Researcher: The target is a YcgL domain-containing protein from Gammaproteobacteria, possibly a single domain of it: MNCYVYKGAKKDDYYLFLPDEFEESAPPAALPEVILQLLGELSLVVEVELTADRKLPQADVSQVIGDIQSQGFYLQMPKKDMRAEEAQYFN

The binder is a nanobody, numbered sequentially along its chain, and starts as: QVQLVESGGGLVQAGDSLRLSCAASGRTFSIKLMAWFRQAPGKEREFVAAINWSGGSTYYADSVRGRFTISKDNAKNTVNLRMNSLKSEDTAIYYCAAITFNINNLSVIEELMQYWGQGTQVTVSS

This is the structural model for those sequences.
């Protein structure tokens, strides 16, 4: 499957994987507004082809494909931005 | 369109137990994760616990691990927080929150929550 990887102006190391190019004037209906608010203005980083055998640096490709197919996007977040502990909880 | 309503808050003494409930209504079939956050006076709102709707995986803040238990009732679209061995530091407004999309890296952050309840006060006296 082909996908488009975006970064947002508000968050370093957050990446948004979409099945189609993002059009600011017509955001995908499946993309929750909270994601757009979190990321701010999106800039295309890369277009990639995802196959079951593709290796991604910080993601399991099967999870990325599954999320894109089921919900229309995949959000990659750095581990350090978990707000679960007074410093870092989910590790 | 999901509405969340918390209940079960109150005044208790240190060492007591308390059970909070969060009832979801509306388009509840879309819910993928529910979580509890809390805000103590003069502090930022902080994560407490979360549960994935599919598979039932649970996550806890270190400050409550071993004392608090999150659980869900699929039939009633309800999430419960059982709070044991309460301390004065647990005094806060407790908020239920939900999202309708997957977060596969298991990160739960306040900015991703789509729906929030109004909160229920828990006060732990010494």
């Amino acid at each position: 499957m082909n996908c488009y990887v975006y970064k947002g102006a508000k968050k370093d190391d957050y990446y948004l994987f979409l099945p189609d190019e993002f059009e600011e004037s017509a955001p995908p209906a499946a993309l929750p507004e909270v994601i757009l608010q979190l990321l701010g203005e999106l800039s295309l980083v890369v277009e990639v082809e995802l196959t079951a055998d593709r290796k991604l640096p910080q993601a399991d490709v099967s999870q990325v494909i599954g999320d894109i197919q089921s919900q229309g996007f995949y959000l990659q977040m750095p581990k350090k931005d978990m707000r679960a502990e007074e410093a870092q909880y989910f590790n | 369109q999901v509405q969340l309503v918390e209940s079960g808050g109150g005044l208790v003494q240190a060492g007591d137990s308390l059970r909070l409930s969060c009832a979801a209504s509306g388009r509840t079939f879309s819910i993928k994760l529910m979580a509890w956050f809390r805000q103590a006076p003069g502090k930022e709102r902080e994560f407490v616990a979360a549960i994935n709707w599919s598979g039932g995986s649970t996550y806890y803040a270190d400050s409550v691990r071993g004392r608090f238990t999150i659980s869900k009732d699929n039939a009633k679209n309800t999430v419960n927080l059982r709070m044991n061995s309460l301390k004065s530091e647990d005094t806060a407004i407790y908020y239920c929150a939900a999202i309708t999309f997957n977060i596969n890296n298991l990160s739960v952050i306040e900015e991703l929550m789509q729906y929030w309840g109004q909160g229920t006060q828990v006060t732990v006296s010494s």

Where is the site?

Modeller: It includes a hydrophobic patch around target P32, V34, I35 and F73, the polar D67 and Q71, and the stretch from M77 to F90. Everything said here about structures and outcomes comes from computation, not measurement.

Researcher: What does F101V do to the binder?

Modeller: F101, in CDR3, rests against target P32, V34, I35 and F73. The modelled interface deteriorates. The mutant cannot be placed reliably, but valine is probably too short to cover that patch.

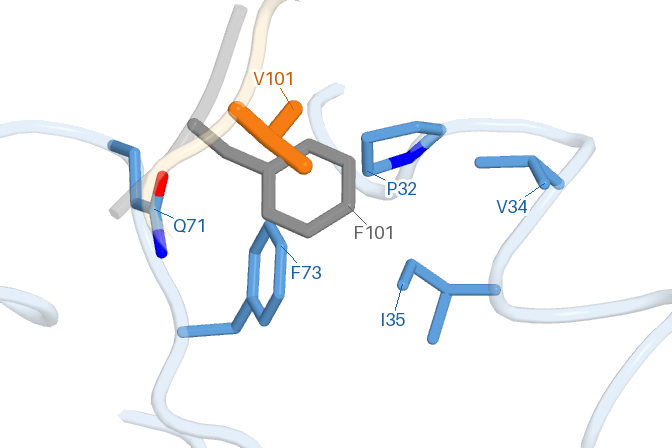
F101V beside target P32, V34, I35 and F73, with the old side chain gray, the new one orange and target residues blue. The close-ups each come from a single predicted structure, whose polar contacts are dashed; the text follows the consensus of the predictions, so the two can differ.

Researcher: And F101L together with Y59D?

Modeller: F101 covers that same patch, while Y59 in CDR2 touches target F90. Again the modelled interface deteriorates. The binder shifts, D59 meets target A84, and L101 keeps the patch except for V34. Leucine may cover less than the ring, though either mutation could be responsible.

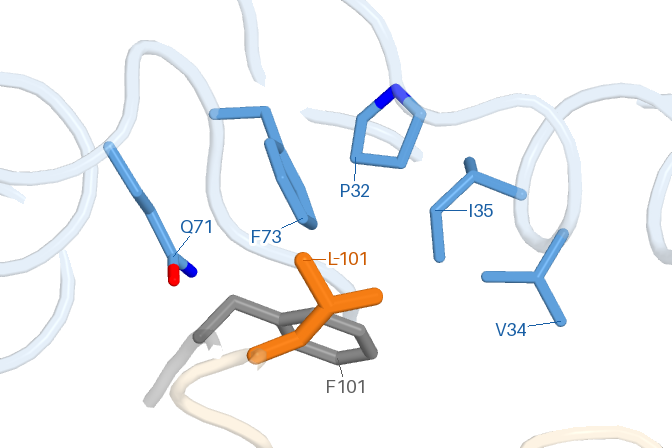
F101L with target P32, V34, I35 and F73.

Researcher: What about Y59A alone?

Modeller: This removes the ring lying against target F90. The modelled interface improves, making this mutant the baseline. A59 has no lasting contact, and binder N104 leaves target Q63 as the pose moves. These losses don't explain the gain; perhaps a small, uncharged residue lets the binder settle better.

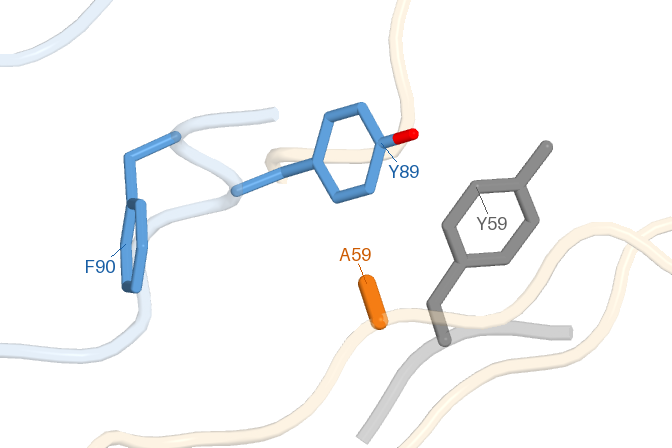
Y59A with target Y89 and F90.

Researcher: Suppose we add N104H and S107D in CDR3.

Modeller: In the baseline, N104 hydrogen-bonds to target Y74 and touches M77, which binder S107 grazes. The pair improves the modelled interface and is kept. In a shifted pose, H104 lies against target Q63, D67 and Y74 and hydrogen-bonds to D67, while D107 brushes target M77 and K80. Histidine's polar ring plausibly suits this spot, but neither mutation is isolated.

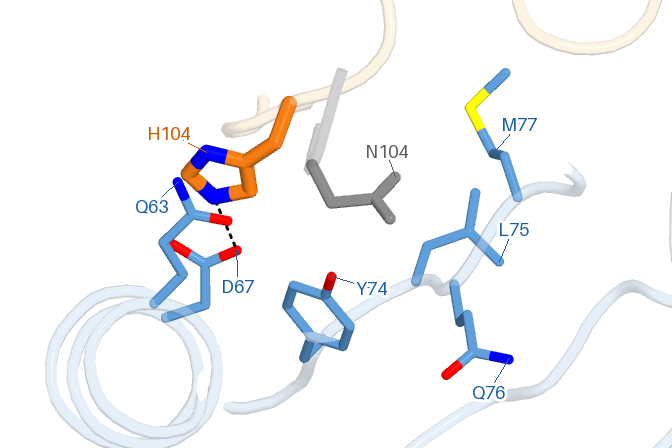
N104H with target Q63, D67, Y74 and M77.

Researcher: How does N105G fare?

Modeller: N105, in CDR3, contacts target M77 and hydrogen-bonds to the P78 backbone. With glycine, the modelled interface deteriorates. Both contacts vanish and the binder moves, suggesting that a side chain here helps anchor the loop.

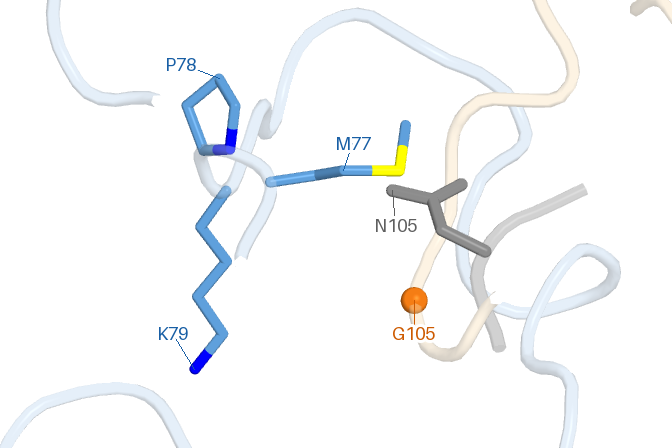
N105G with target M77, P78 and K79.

Researcher: And I103T with D107G?

Modeller: I103, also in CDR3, leans on target M77, and D107 lightly touches target M77 and K80. The modelled interface deteriorates. T103 makes no stable contact, G107 only skims the target, and binder N105 loses its hold. New contacts with target R83 and E86 apparently don't compensate for the lost packing around M77.

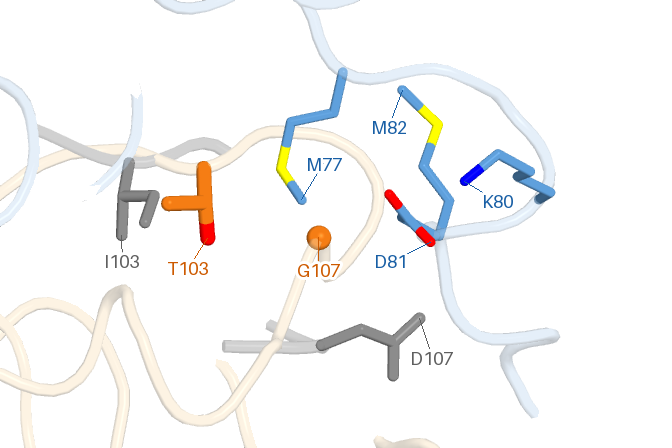
I103T and D107G with target M77, K80, D81 and M82.

Researcher: What happens with H104M and N105I?

Modeller: H104 engages target Q63, D67 and Y74, and N105 engages target M77 and P78. Here the modelled interface deteriorates sharply. Neither replacement keeps a steady contact, and binder N102 loses its hydrogen bond to target D67. These hydrophobic side chains cannot supply the old hydrogen bonds, which probably helped position the loop.

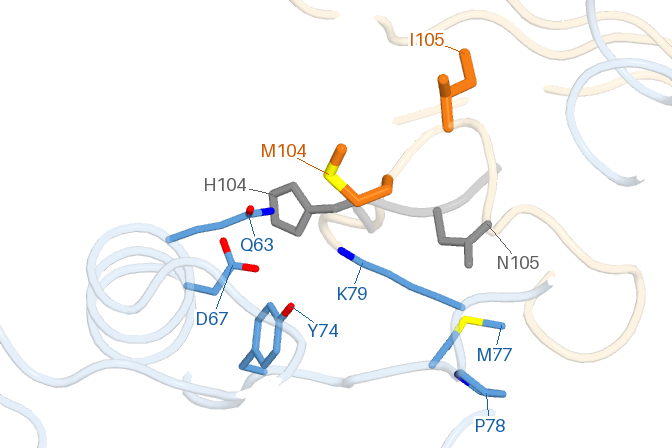
H104M and N105I with target Q63, D67, Y74, M77 and P78.

Researcher: How about I103N plus Q114N?

Modeller: I103 sits on target M77, and Q114, late in CDR3, on target V34. This mutant's modelled interface deteriorates. N114 keeps its contact, but N103 hardly reaches target M77, and binder L112 leaves target L38 and M77. A polar amide is likely a poorer partner for methionine, although Q114N may contribute.

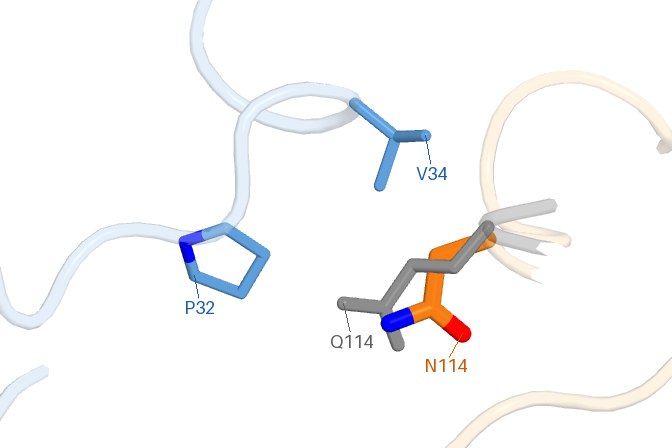
Q114N with target P32 and V34.

Researcher: And I103L with M113D?

Modeller: I103 contacts target M77, while M113 in CDR3 only grazes target V34. The modelled interface deteriorates greatly, and no dependable pose emerges to explain why. A charge near the hydrophobic patch could be costly, as could leucine's different shape.

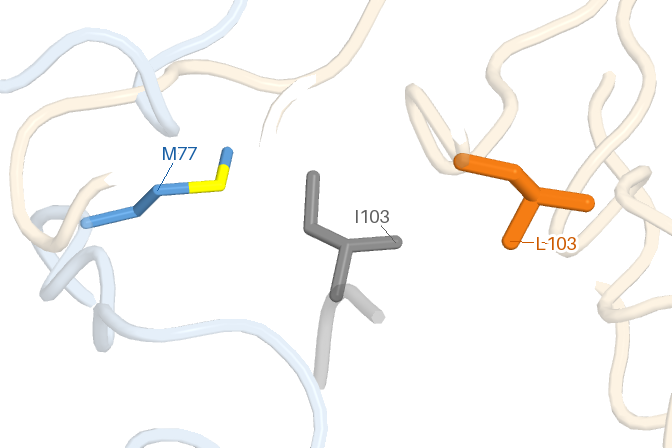
I103L, overlaid on the baseline's pose, with target M77.

Researcher: What does N105S do?

Modeller: It replaces the asparagine that touches target M77 and bonds to the P78 backbone. The modelled interface improves, giving a new baseline. S105 still contacts target M77 and now hydrogen-bonds to E86. The pose shifts, shedding some contacts but bringing binder L33, N52 and S57 onto target Y89. The shorter polar side chain seems to favor engaging that helix.

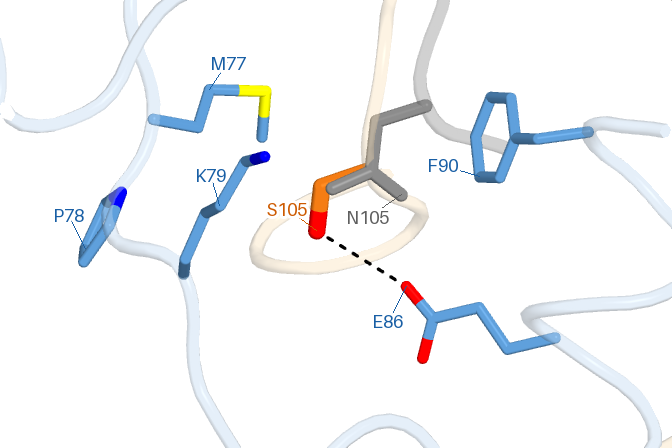
N105S with target M77, P78, E86 and F90.

Researcher: From there, what about S57F and S105D?

Modeller: S57 in CDR2 touches target Y89, and S105 holds target M77 and E86. The modelled interface deteriorates markedly. F57 meets target F90 instead, and binder L33 and N52 leave target Y89. D105 keeps target M77 but loses the bond to E86. Repulsion between the acids is plausible, as is crowding by the new ring.

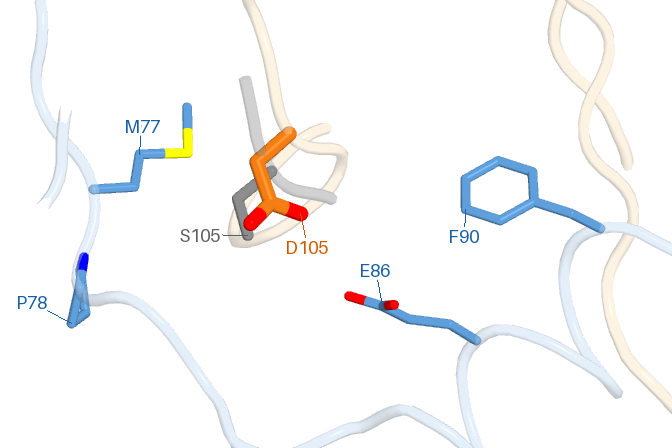
S105D with target M77, P78, E86 and F90.

Researcher: And Q114E?

Modeller: Q114 lies against target V34. The modelled interface is essentially unchanged, so the baseline keeps glutamine. Glutamate makes the same contact, presumably because its shape is so similar.

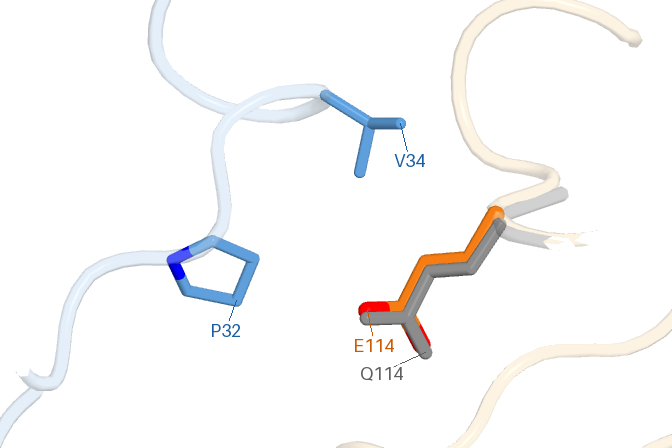
Q114E with target P32 and V34.

Researcher: What about the binder's M34V and I109L?

Modeller: Neither M34 in CDR1 nor I109 in CDR3 touches the target consistently. The modelled interface improves, and both mutations carry forward. The new residues make no steady contact either, so contacts don't explain this. One or both might help the binder's loops sit in place.

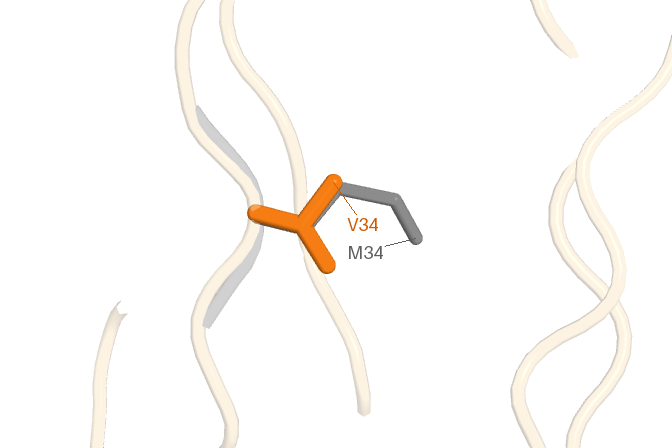
Binder M34V, with no target residue near enough to draw.

Researcher: How do K32R and A59D fare?

Modeller: K32 in CDR1 brushes target Y89, and A59 now rests against that ring. Together the mutations make the modelled interface deteriorate severely. R32 loses contact, D59 just reaches target K80, and binder L33, N52 and S57 lose interactions with target Y89. Aspartate may be unsuited to this aromatic contact, though it appears at 59 only alongside other mutations.

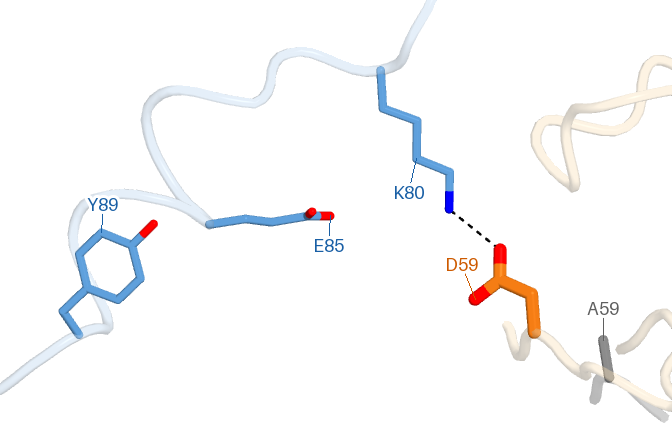
A59D with target K80, E85 and Y89.

Researcher: And L106K?

Modeller: L106 in CDR3 nestles against target E86, Y89 and F90, with a backbone hydrogen bond to E86. The modelled interface deteriorates sharply. K106 forms a salt bridge with target E86 but loses the packing, and binder L33, N52 and A59 come off target Y89. A charge pair apparently cannot replace leucine's fit against the rings.

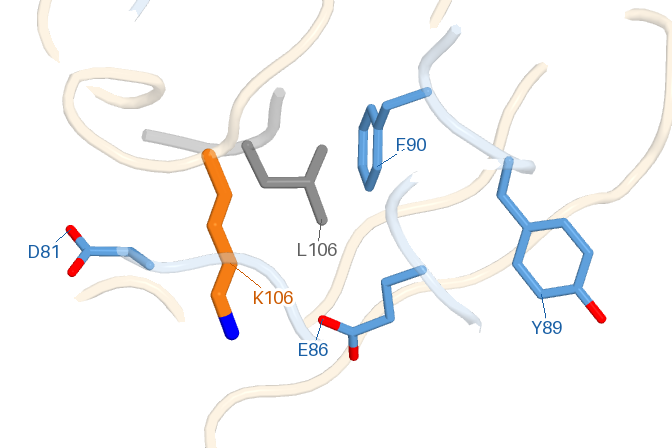
L106K with target E86, Y89 and F90.

Researcher: What happens with I51M and D107F?

Modeller: I51 in CDR2 skims target Y89. D107 now lies against target K80 and forms a salt bridge with it, though near the like-charged E86. The modelled interface deteriorates greatly. M51 still skims target Y89, and F107 touches target K80 without pairing with its charge. The lost salt bridge is the likelier cause, but I51M is not excluded.

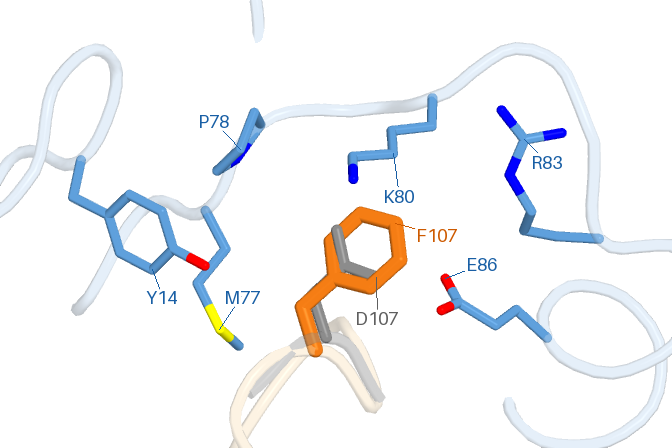
D107F with target M77, K80, R83 and E86.

Researcher: Which design is best overall?

Modeller: The one carrying M34V, Y59A, N104H, N105S, S107D and I109L: QVQLVESGGGLVQAGDSLRLSCAASGRTFSIKLVAWFRQAPGKEREFVAAINWSGGSTAYADSVRGRFTISKDNAKNTVNLRMNSLKSEDTAIYYCAAITFNIHSLDVLEELMQYWGQGTQVTVSS

Its modelled interface is confidently predicted and greatly improved over the start.

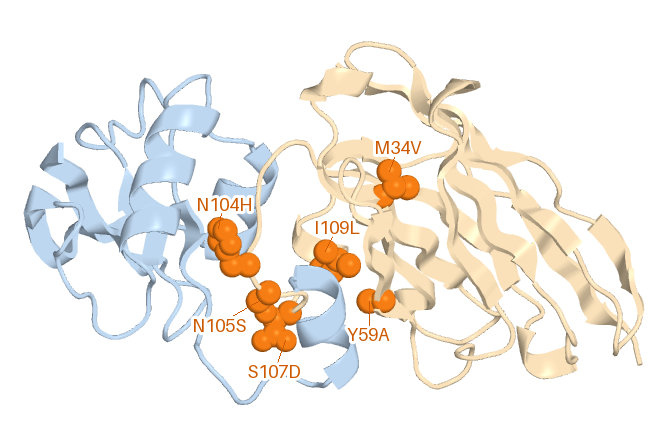
The final complex, with the target pale blue, the binder pale orange and changed side chains as orange spheres.

Researcher: So what does this target want from a binder?

Modeller: The predictions favor a CDR3 that mixes hydrophobic anchors with polar links. The anchors are aromatic F101 on the target's P32, V34, I35 and F73 patch, I103 on target M77, and L106 on target Y89 and F90. Among the links, N102 and H104 hydrogen-bond to target D67, small, neutral S105 bonds to target E86, and acidic D107 pairs with target K80.

They also favor binder L33, N52, S57 and a small A59 gathered around target Y89. Binder E111 and R65 add salt bridges to target K11 and E85 respectively, though neither is mutated here, and binder position 114 accepts glutamine or glutamate.

In the binder, the predictions argue against shrinking F101, removing the side chain at 105 or putting lysine at 106. With less certainty, because the mutations come in pairs, they also disfavor polar residues at 103, hydrophobic ones at 104 and 105, bulk at 57, aspartate at 59, 105 or 113, and losing the acid at 107.